The patch of bacterial thioredoxin that this antibody covers is built largely from loops, flanked by short pieces of helix and strand. It offers a mix of greasy side chains, exposed backbone and charged groups. The binder is an Fv, a pair of heavy and light variable domains. All the structures and binding effects here are computed, and none has been measured.

The thioredoxin sequence: MNHVQTIEAINEMKEQNDLSLLYISRTQCSVCHALLPQVEELLEEKYPSVAAVHVNADELPEIAGEYSIFTVPVMIVFAEGKEMFRKARFVPMEEFDQQLGKLKEAMEA

The starting antibody: VH: QITLKESGPTLVKPTQTLTLTCTFSGFSLSETLVWVSWIRQPPGKALEWLASIYNSDSAPYNPSLKSRLTVTKDTSKNQVVLTMTNMDPVDTATYYCARLRFGSFDYWGQGTLVTVSS VL: DIQMTQSPSSLSTSVGDRVTITCRASQDIDEFLAWYQQKPGKAPKLLIYDADELESGVASRFSGSGSGTDFTFTISSLQPEDVATYFCQQSSYTSLTFGQGTKLEIK

A model of the two together, with the target as the first chain:
């Protein structure tokens, strides 16, 4: 997952891709480090067309205000640049897979 | 030393607009994942989050009250201002400002009781 | 919004007793739950964050546990100064919600 450090890079991803995912973490966050590889595996196996970027809120503090982030981790999924849903903190991968799959199917119909 | 203090009117008439100011010291809104928030508590009842504000202009609001709430900041004065329109007797509560850091409210003001009555 | 439901709503027990209060979330909030103590006429005080982490300066008789939807707050040996109302609070979504509180009294 590409690591980006600017709001502009996030906006470019959202505008250039039909489906995109923003993963927000911080340096000292064990849940963030445990969840990230699970998200990466799901995307590689089932959703290779979803563009994804990773932001560290310690490196880009503005991210919290831009996306209303009170704590981490947070994943935000965009369709055609619009936020469709977000998941905060712990995310069961089966639940996330079902939501993302439903969204992808809806965009293709 | 981290402190927050609420100031504003203690009595408001129905339909009027409430304006409260939180003055804080000992920390900055520029700190990562640090917010100043407004919470209210009607007498004998649960706490209710109203809004939070960050170093940006963006401020999330309690969805059930969003149309009545505005939060602004003056970072040069370390102040956050809550405006709540169309006050009603059910809005009588103690209003707190508090620091939200990494999802928890670690410092609170002493609170100010606002009574809404004719 | 995520609803937080505390149990019991009130409880009366003796100095030295073990106290247990539960909080249930309407959705999975992992470990992102805080516990607060509030004495009459005072602002809440943070005791526990991230379900089980003790805030600095808080007595070790206070503890928390749980994850997902079911959380427990424990006072291992009740002291007279622990008479208060206790609240849980979640922060895992874009809004913040509190439990309705548990009033703790001494017999």
């Amino acid at each position: 997952m590409n690591h980006v450090q600017t709001i502009e890079a996030i906006n470019e991803m959202k505008e250039q891709n039909d489906l995109s995912l923003l993963y927000i973490s911080r340096t000292q966050c064990s849940v963030c480090h445990a969840l990230l590889p699970q998200v990466e595996e799901l995307l590689e196996e089932k959703y290779p067309s979803v563009a994804a970027v990773h932001v560290n809120a310690d490196e880009l503090p503005e991210i919290a205000g831009e996306y209303s982030i009170f704590t981490v981790p947070v994943m935000i999924v965009f369709a055609e640049g619009k936020e469709m849903f977000r998941k905060a903190r712990f995310v069961p991968m089966e639940e996330f897979d079902q939501q993302l799959g439903k969204l992808k199917e809806a965009m293709e119909a | 030393q981290i402190t927050l203090k609420e100031s504003g009117p203690t009595l408001v008439k129905p339909t009027q607009t409430l304006t409260l100011t939180c003055t804080f010291s000992g920390f900055s809104l520029s700190e990562t994942l640090v917010w100043v928030s407004w919470i209210r508590q009607p007498p004998g009842k649960a706490l209710e989050w109203l809004a939070s504000i960050y170093n940006s202009d963006s401020a999330p609001y309690n969805p059930s009250l969003k149309s009545r709430l505005t939060v602004t900041k003056d970072t040069s004065k370390n102040q956050v201002v809550l405006t709540m329109t169309n006050m009603d007797p059910v809005d009588t509560a103690t209003y707190y400002c508090a620091r939200l850091r990494f999802g928890s409210f670690d410092y609170w003001g002493q609170g100010t009781l606002v009574t809404v009555s004719s | 919004d995520i609803q937080m439901t505390q149990s019991p709503s009130s409880l009366s027990t003796s100095v030295g007793d073990r106290v247990t209060i539960t909080c249930r979330a309407s959705q999975d909030i992992d470990e992102f739950l805080a516990w607060y103590q509030q004495k009459p006429g005072k602002a809440p005080k943070l005791l526990i964050y991230d379900a089980d982490e003790l805030e600095s300066g808080v007595a070790s008789r206070f503890s928390g546990s749980g994850s997902g939807t079911d959380f427990t707050f424990t006072i291992s040996s009740l002291q007279p100064e622990d008479v208060a109302t206790y609240f849980c609070q979640q922060s895992s979504y874009t809004s913040l919600t509190f439990g309705q509180g548990t009033k703790l009294e001494i017999k």

Numbering runs sequentially along each chain, without an antibody scheme. Antibody residues are labelled heavy or light, and all others belong to the target.

At the start, the heavy chain surrounds the target loop from Ser68 to Val72 and lies along the neighbouring helix at Pro61, Ala64 and Gly65. The light chain meets Phe70 and Arg89. Each mutant is compared with the current lead, initially this starting design.

Light Phe32→Asn replaces a ring that rests against Arg89 with a small polar amide. Upon this mutation, the complex is predicted to form about as readily. The asparagine touches Ala88 and hydrogen-bonds to its backbone, while light Asp28 gains a salt bridge to Lys87. These contacts may offset the lost ring, but the lead stays as it is.

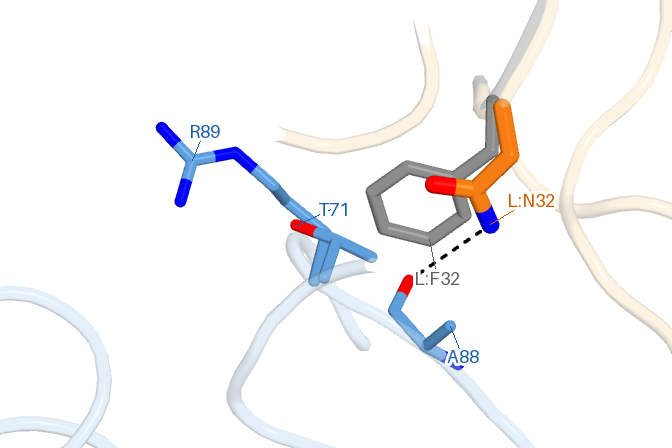
Light Phe32→Asn near Thr71, Ala88 and Arg89, with the old side chain overlaid in gray, the new one in orange and the target in blue. The close-ups each come from a single predicted structure, whose polar contacts are dashed; only those that persist from model to model count as bonds in the text.

Heavy Leu100→Trp comes paired with light Tyr93→Thr. The leucine sits against Phe70, which the tyrosine only grazes. Together, the changes decrease predicted affinity. The mutant cannot be placed reliably on the target, so crowding of Phe70 by the tryptophan is only a guess.

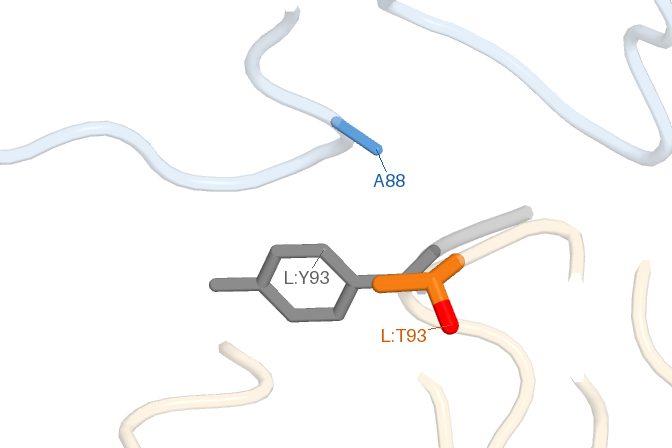
Light Tyr93→Thr, superimposed on the lead's pose beside Ala88.

Heavy Ser56→Glu adds a charge where the serine skims Gly65, and light Phe32→Ser takes the ring away from Arg89. Edited this way, the antibody is expected to bind less strongly. No dependable structure emerges to show which mutation is responsible.

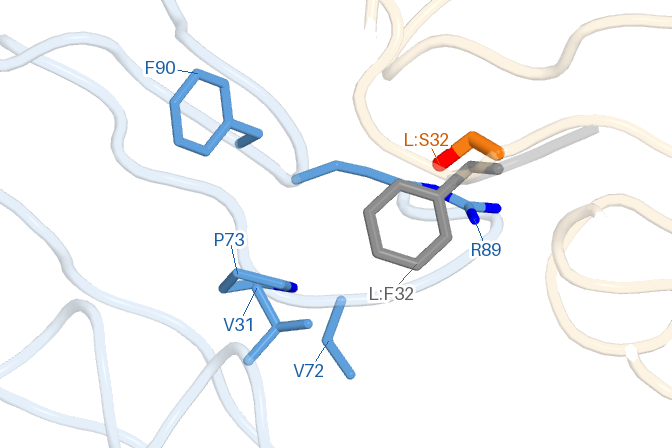
Light Phe32→Ser, laid onto the lead's pose near Val72, Pro73, Arg89 and Phe90.

Heavy Trp35→Leu and heavy Gly103→Thr both alter contacts with the central loop. The tryptophan lies against Ala64 and Phe70 and hydrogen-bonds to the Ile69 backbone, while the glycine pairs backbone to backbone with Phe70. For this mutant, modelled binding deteriorates sharply. Its new contacts are uncertain, but leucine's side chain cannot donate a hydrogen bond, and threonine may obstruct the close backbone approach.

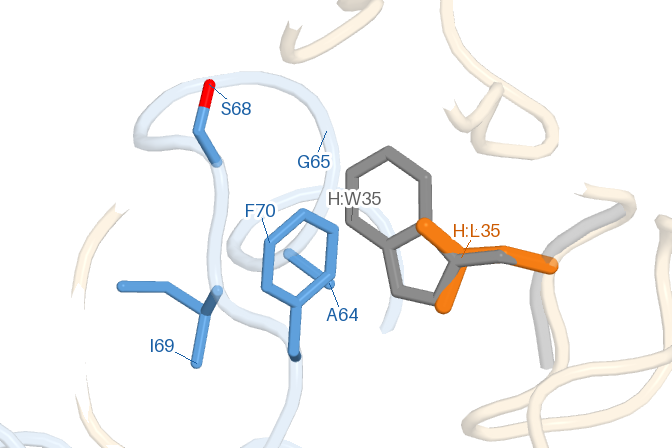
Heavy Trp35→Leu, placed on the lead's pose beside Ala64, Ile69 and Phe70.

Heavy Trp35→Tyr puts a smaller ring at that same site, alongside heavy Tyr54→Val. The outgoing tyrosine covers Ala64 and Gly65 and hydrogen-bonds to the Pro61 backbone. With both mutations, the complex is predicted to form less readily. The geometry is unresolved, though either substitution could cost a hydrogen bond to the target's backbone.

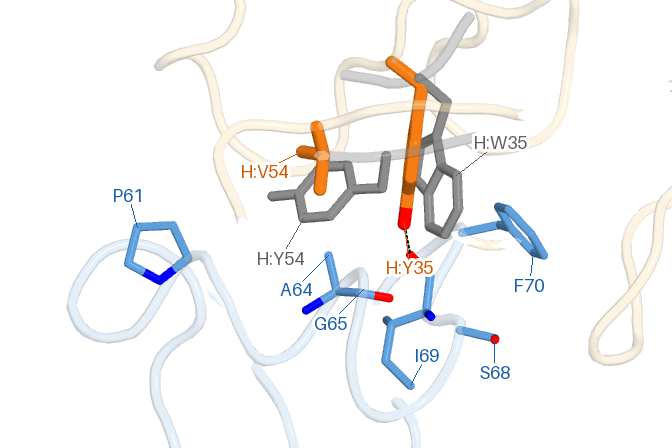
Heavy Trp35→Tyr and heavy Tyr54→Val with Pro61, Ala64, Gly65, Ile69 and Phe70.

Light Asp30→Ser removes a negative charge that only brushes Phe90. The change increases the antibody's computed affinity, and this mutant becomes the current lead. Serine makes just glancing contact with Ala88 and Val91, so the contacts do not explain the gain. Perhaps a neutral side chain is easier to draw out of water at this edge.

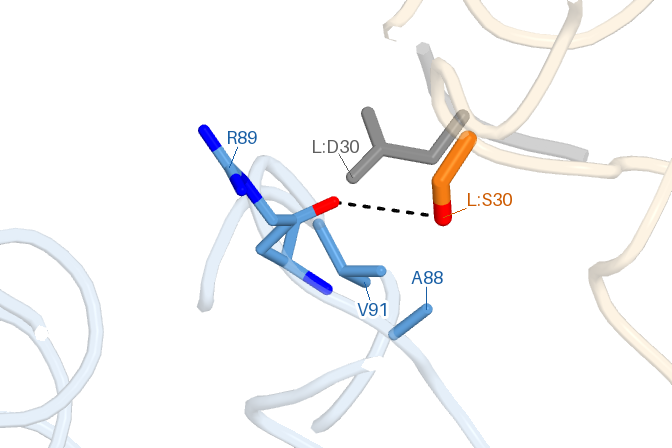
Light Asp30→Ser, with old and new overlaid near Ala88, Arg89 and Val91.

Heavy Phe102→Tyr adds a hydroxyl to the ring leaning on Arg26. With this mutation, the antibody is expected to bind about as strongly, and the lead is unchanged. Tyrosine keeps the packing and adds a hydrogen bond to Arg26, which may be worth little more than the bonds to water it replaces.

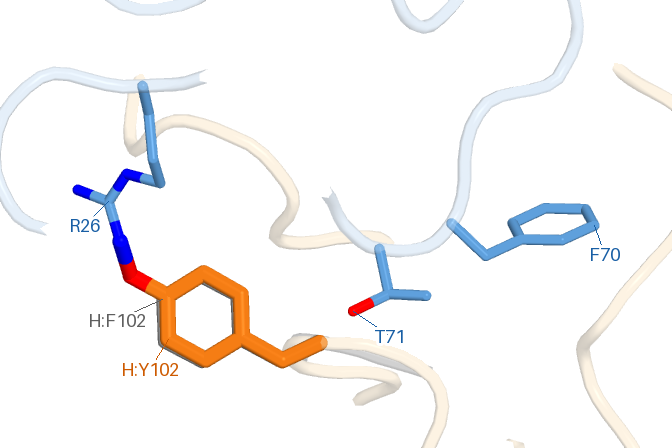
Heavy Phe102→Tyr beside Arg26, Phe70 and Thr71.

Heavy Tyr54→Arg arrives with light Glu31→Asp. In the current lead, the tyrosine touches Ala64, while the glutamate forms a salt bridge with Arg89 and contacts Phe90. For this pair, predicted binding improves, and both mutations are carried forward.

The new arginine lies along Ala64 and Gly65 and hydrogen-bonds to the Pro61 backbone, as tyrosine did at the start. The shorter aspartate keeps the salt bridge. Nearby, light Ser30 settles against Arg89 and Phe90, and light Asp28 is no longer close to the like-charged Glu95. A better fit on either chain could account for the gain.

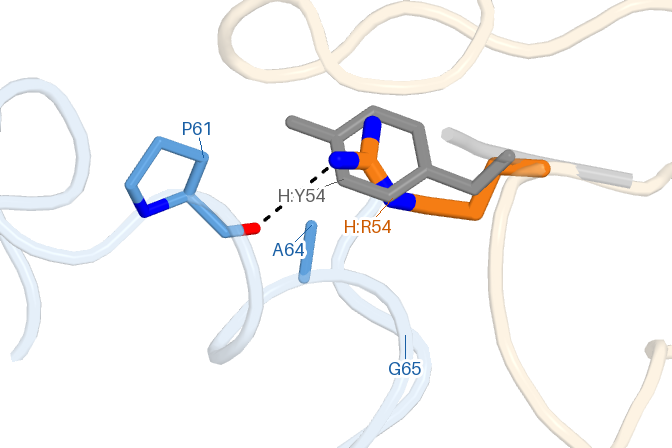
Heavy Tyr54→Arg alongside Pro61, Ala64 and Gly65.

Light Ser30→Gly trims a residue that now touches Arg89 and Phe90 and hydrogen-bonds to the Phe90 backbone. After the mutation, the modelled complex forms about as readily, so serine stays. Glycine hardly reaches Phe90, suggesting that serine's earlier benefit owed more to removing aspartate than to its own contacts.

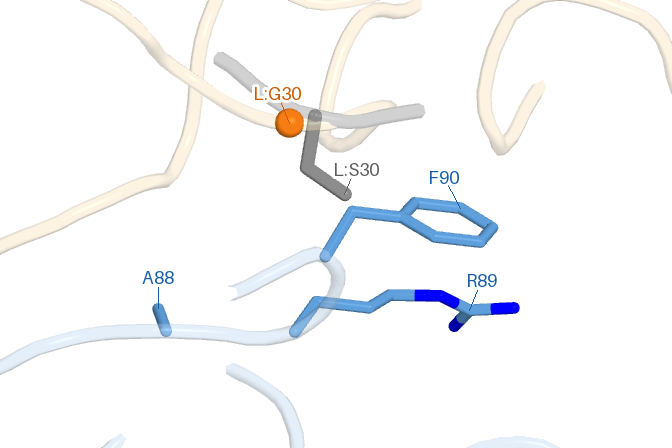
Light Ser30→Gly next to Ala88, Arg89 and Phe90.

Light Ser30→Arg puts a long, charged side chain at that same spot, and light Phe32→Tyr modifies a ring now touching Thr71, Ala88 and Arg89. The combination lowers predicted affinity. Yet the arginine keeps the Phe90 hydrogen bond and gains a salt bridge to Glu95, and the tyrosine adds hydrogen bonds to the Ala88 and Arg89 backbone. These contacts do not explain the loss, though burying polar groups can cost more than their bonds repay.

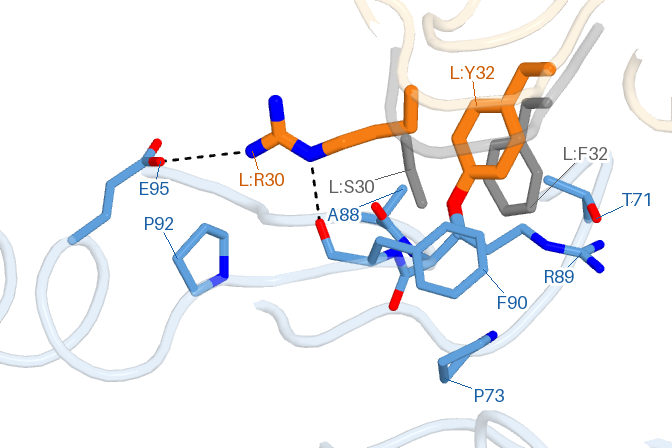
Light Ser30→Arg and light Phe32→Tyr among Thr71, Ala88, Arg89, Phe90 and Glu95.

Heavy Ser52→Trp enlarges a residue at the fringe of Phe70, while light Phe32→Asn removes the ring from Thr71, Ala88 and Arg89. So edited, the antibody is expected to bind far less strongly. It has no trustworthy bound arrangement. Since the asparagine alone was tolerated in the starting design, suspicion falls on the tryptophan, which may not fit beside Phe70.

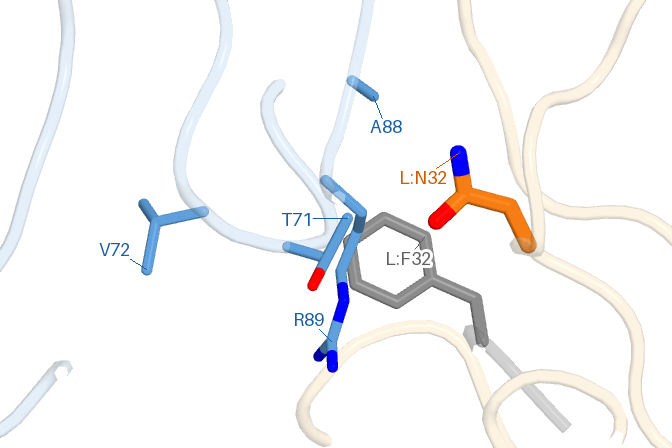
Light Phe32→Asn with Thr71, Val72, Ala88 and Arg89.

Light Ser92→Ile and light Leu96→Ile change the light chain's third binding loop. The serine has no consistent target contact, and the leucine rests on Phe70. For this mutant, computed binding improves greatly, making it the current lead.

Light Ile92 now presses on Ala88 and Arg89, and light Ile96 maintains the Phe70 contact. Light Ser91 also reaches Phe70 and light Tyr93 meets Lys87, although the first light loop gives up some packing and light Asp28 again nears Glu95. Broader coverage by the third loop probably drives the gain, but neither isoleucine is tested alone.

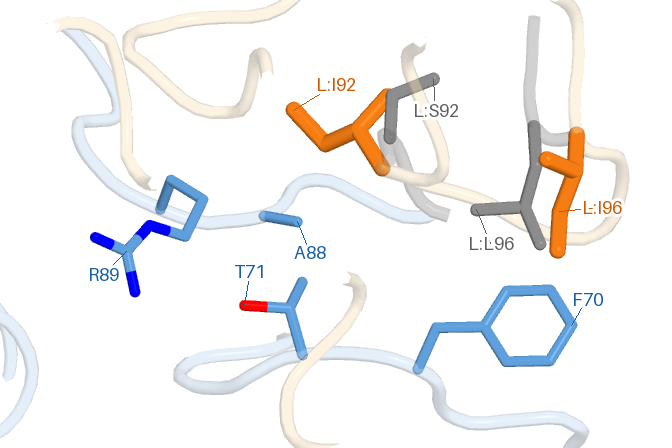
Light Ser92→Ile and light Leu96→Ile with Phe70, Thr71, Ala88 and Arg89.

Heavy Phe102→Tyr returns on this new background, where the ring still lies against Arg26. Upon the swap, the complex is predicted to form about as readily, and phenylalanine stays. Tyrosine contacts Arg26 without a hydrogen bond this time, again suggesting that the hydroxyl adds little.

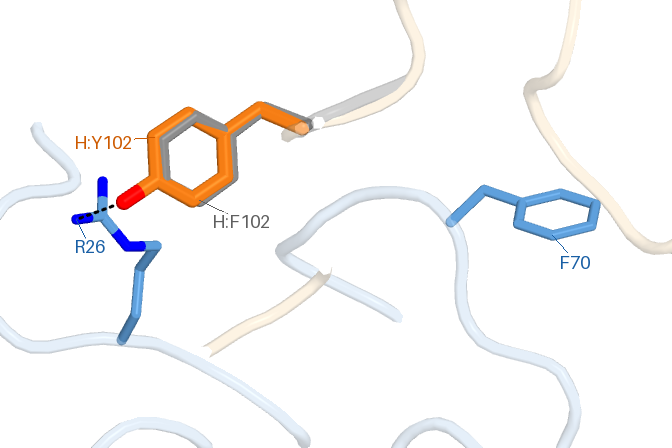
Heavy Phe102→Tyr near Arg26 and Phe70.

Heavy Pro60→Ala alters a neighbour of Phe70, while light Ser30→Glu replaces a serine that touches Arg89 and bonds to the Phe90 backbone. These changes greatly decrease predicted affinity. Both new residues keep those contacts, but heavy Ser52 loses touch with Phe70 and heavy Ser56 with Gly65. Losing proline may loosen that heavy loop, and an acid at light position 30 may again be unwelcome.

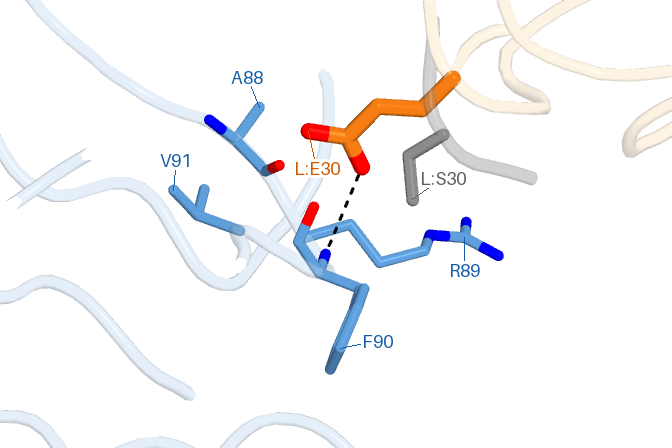
Light Ser30→Glu beside Ala88, Arg89, Phe90 and Val91.

Heavy Leu33→Val shortens a side chain nestled against Ile69, Thr71 and Val72, and heavy Phe102→Trp enlarges the ring on Arg26. With these mutations, the antibody is expected to bind much less strongly. The valine touches Pro61 instead, while the tryptophan spreads across Arg26, Phe70, Thr71 and Val72. Heavy Thr32 loses Ala57 and Asp58, and heavy Arg101 approaches the like-charged Arg26. The pair seems to disturb how the heavy chain sits.

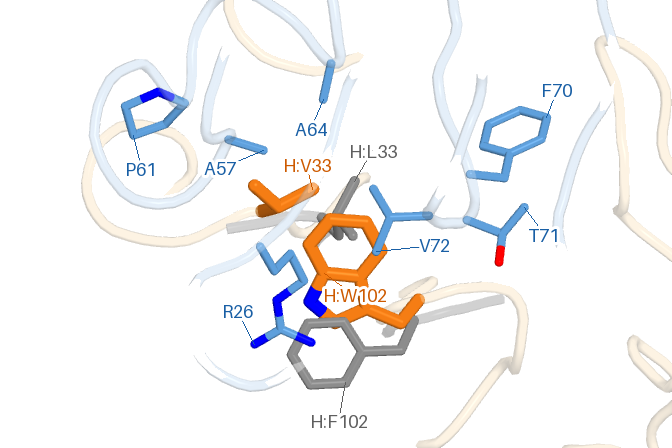
Heavy Leu33→Val and heavy Phe102→Trp among Arg26, Ala57, Pro61, Phe70, Thr71 and Val72.

Heavy Ser56→Ile changes a contact with Gly65, and light Phe32→Met replaces the ring against Thr71 and Arg89. For this mutant, predicted binding is essentially unchanged, and neither mutation is kept. Isoleucine extends to Glu66, and methionine preserves the ring's contacts, apparently serving as a flexible substitute. Small gains and losses elsewhere may cancel.

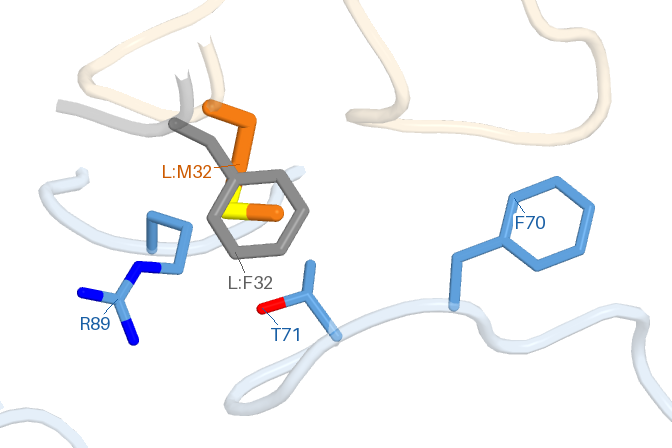
Light Phe32→Met near Phe70, Thr71 and Arg89.

The best design overall carries heavy Tyr54→Arg with light Asp30→Ser, light Glu31→Asp, light Ser92→Ile and light Leu96→Ile. It is predicted to bind far better than the start, with a confidently modelled interface.

Its sequence: VH: QITLKESGPTLVKPTQTLTLTCTFSGFSLSETLVWVSWIRQPPGKALEWLASIRNSDSAPYNPSLKSRLTVTKDTSKNQVVLTMTNMDPVDTATYYCARLRFGSFDYWGQGTLVTVSS VL: DIQMTQSPSSLSTSVGDRVTITCRASQDISDFLAWYQQKPGKAPKLLIYDADELESGVASRFSGSGSGTDFTFTISSLQPEDVATYFCQQSIYTSITFGQGTKLEIK

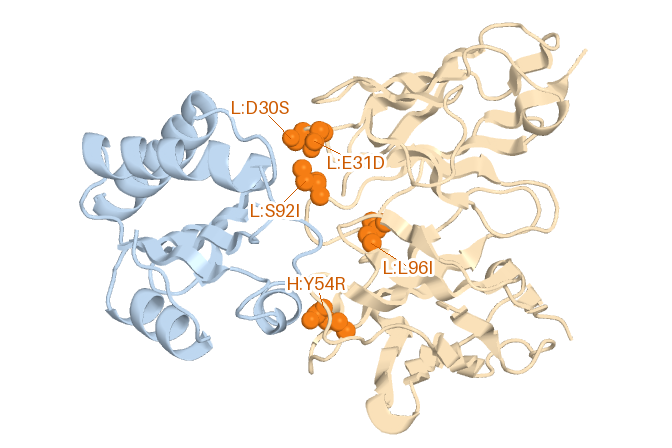
The whole final complex, with thioredoxin in pale blue, the antibody in pale orange and the mutated side chains as orange spheres.

The predictions favor a binder that encloses Phe70 snugly and hydrogen-bonds to the backbone around it. That means keeping tryptophan at heavy 35, glycine at heavy 103, a small residue at heavy 52, proline at heavy 60, and aliphatic side chains at heavy 33, heavy 100 and light 96. These preferences come from paired mutations, so each is tentative. Along the helix, heavy 54 suits a long hydrogen-bond donor such as arginine.

Around Arg89, the favored arrangement has acids at light 31 and light 50, a hydrophobic side chain at light 92, and a small, uncharged residue at light 30. Light 32 tolerates some variety, and heavy 102 accepts phenylalanine or tyrosine against Arg26. The models argue against extra bulk beside Phe70, against shrinking the residues that grip its loop, and against assuming that another hydrogen bond or salt bridge will improve a design.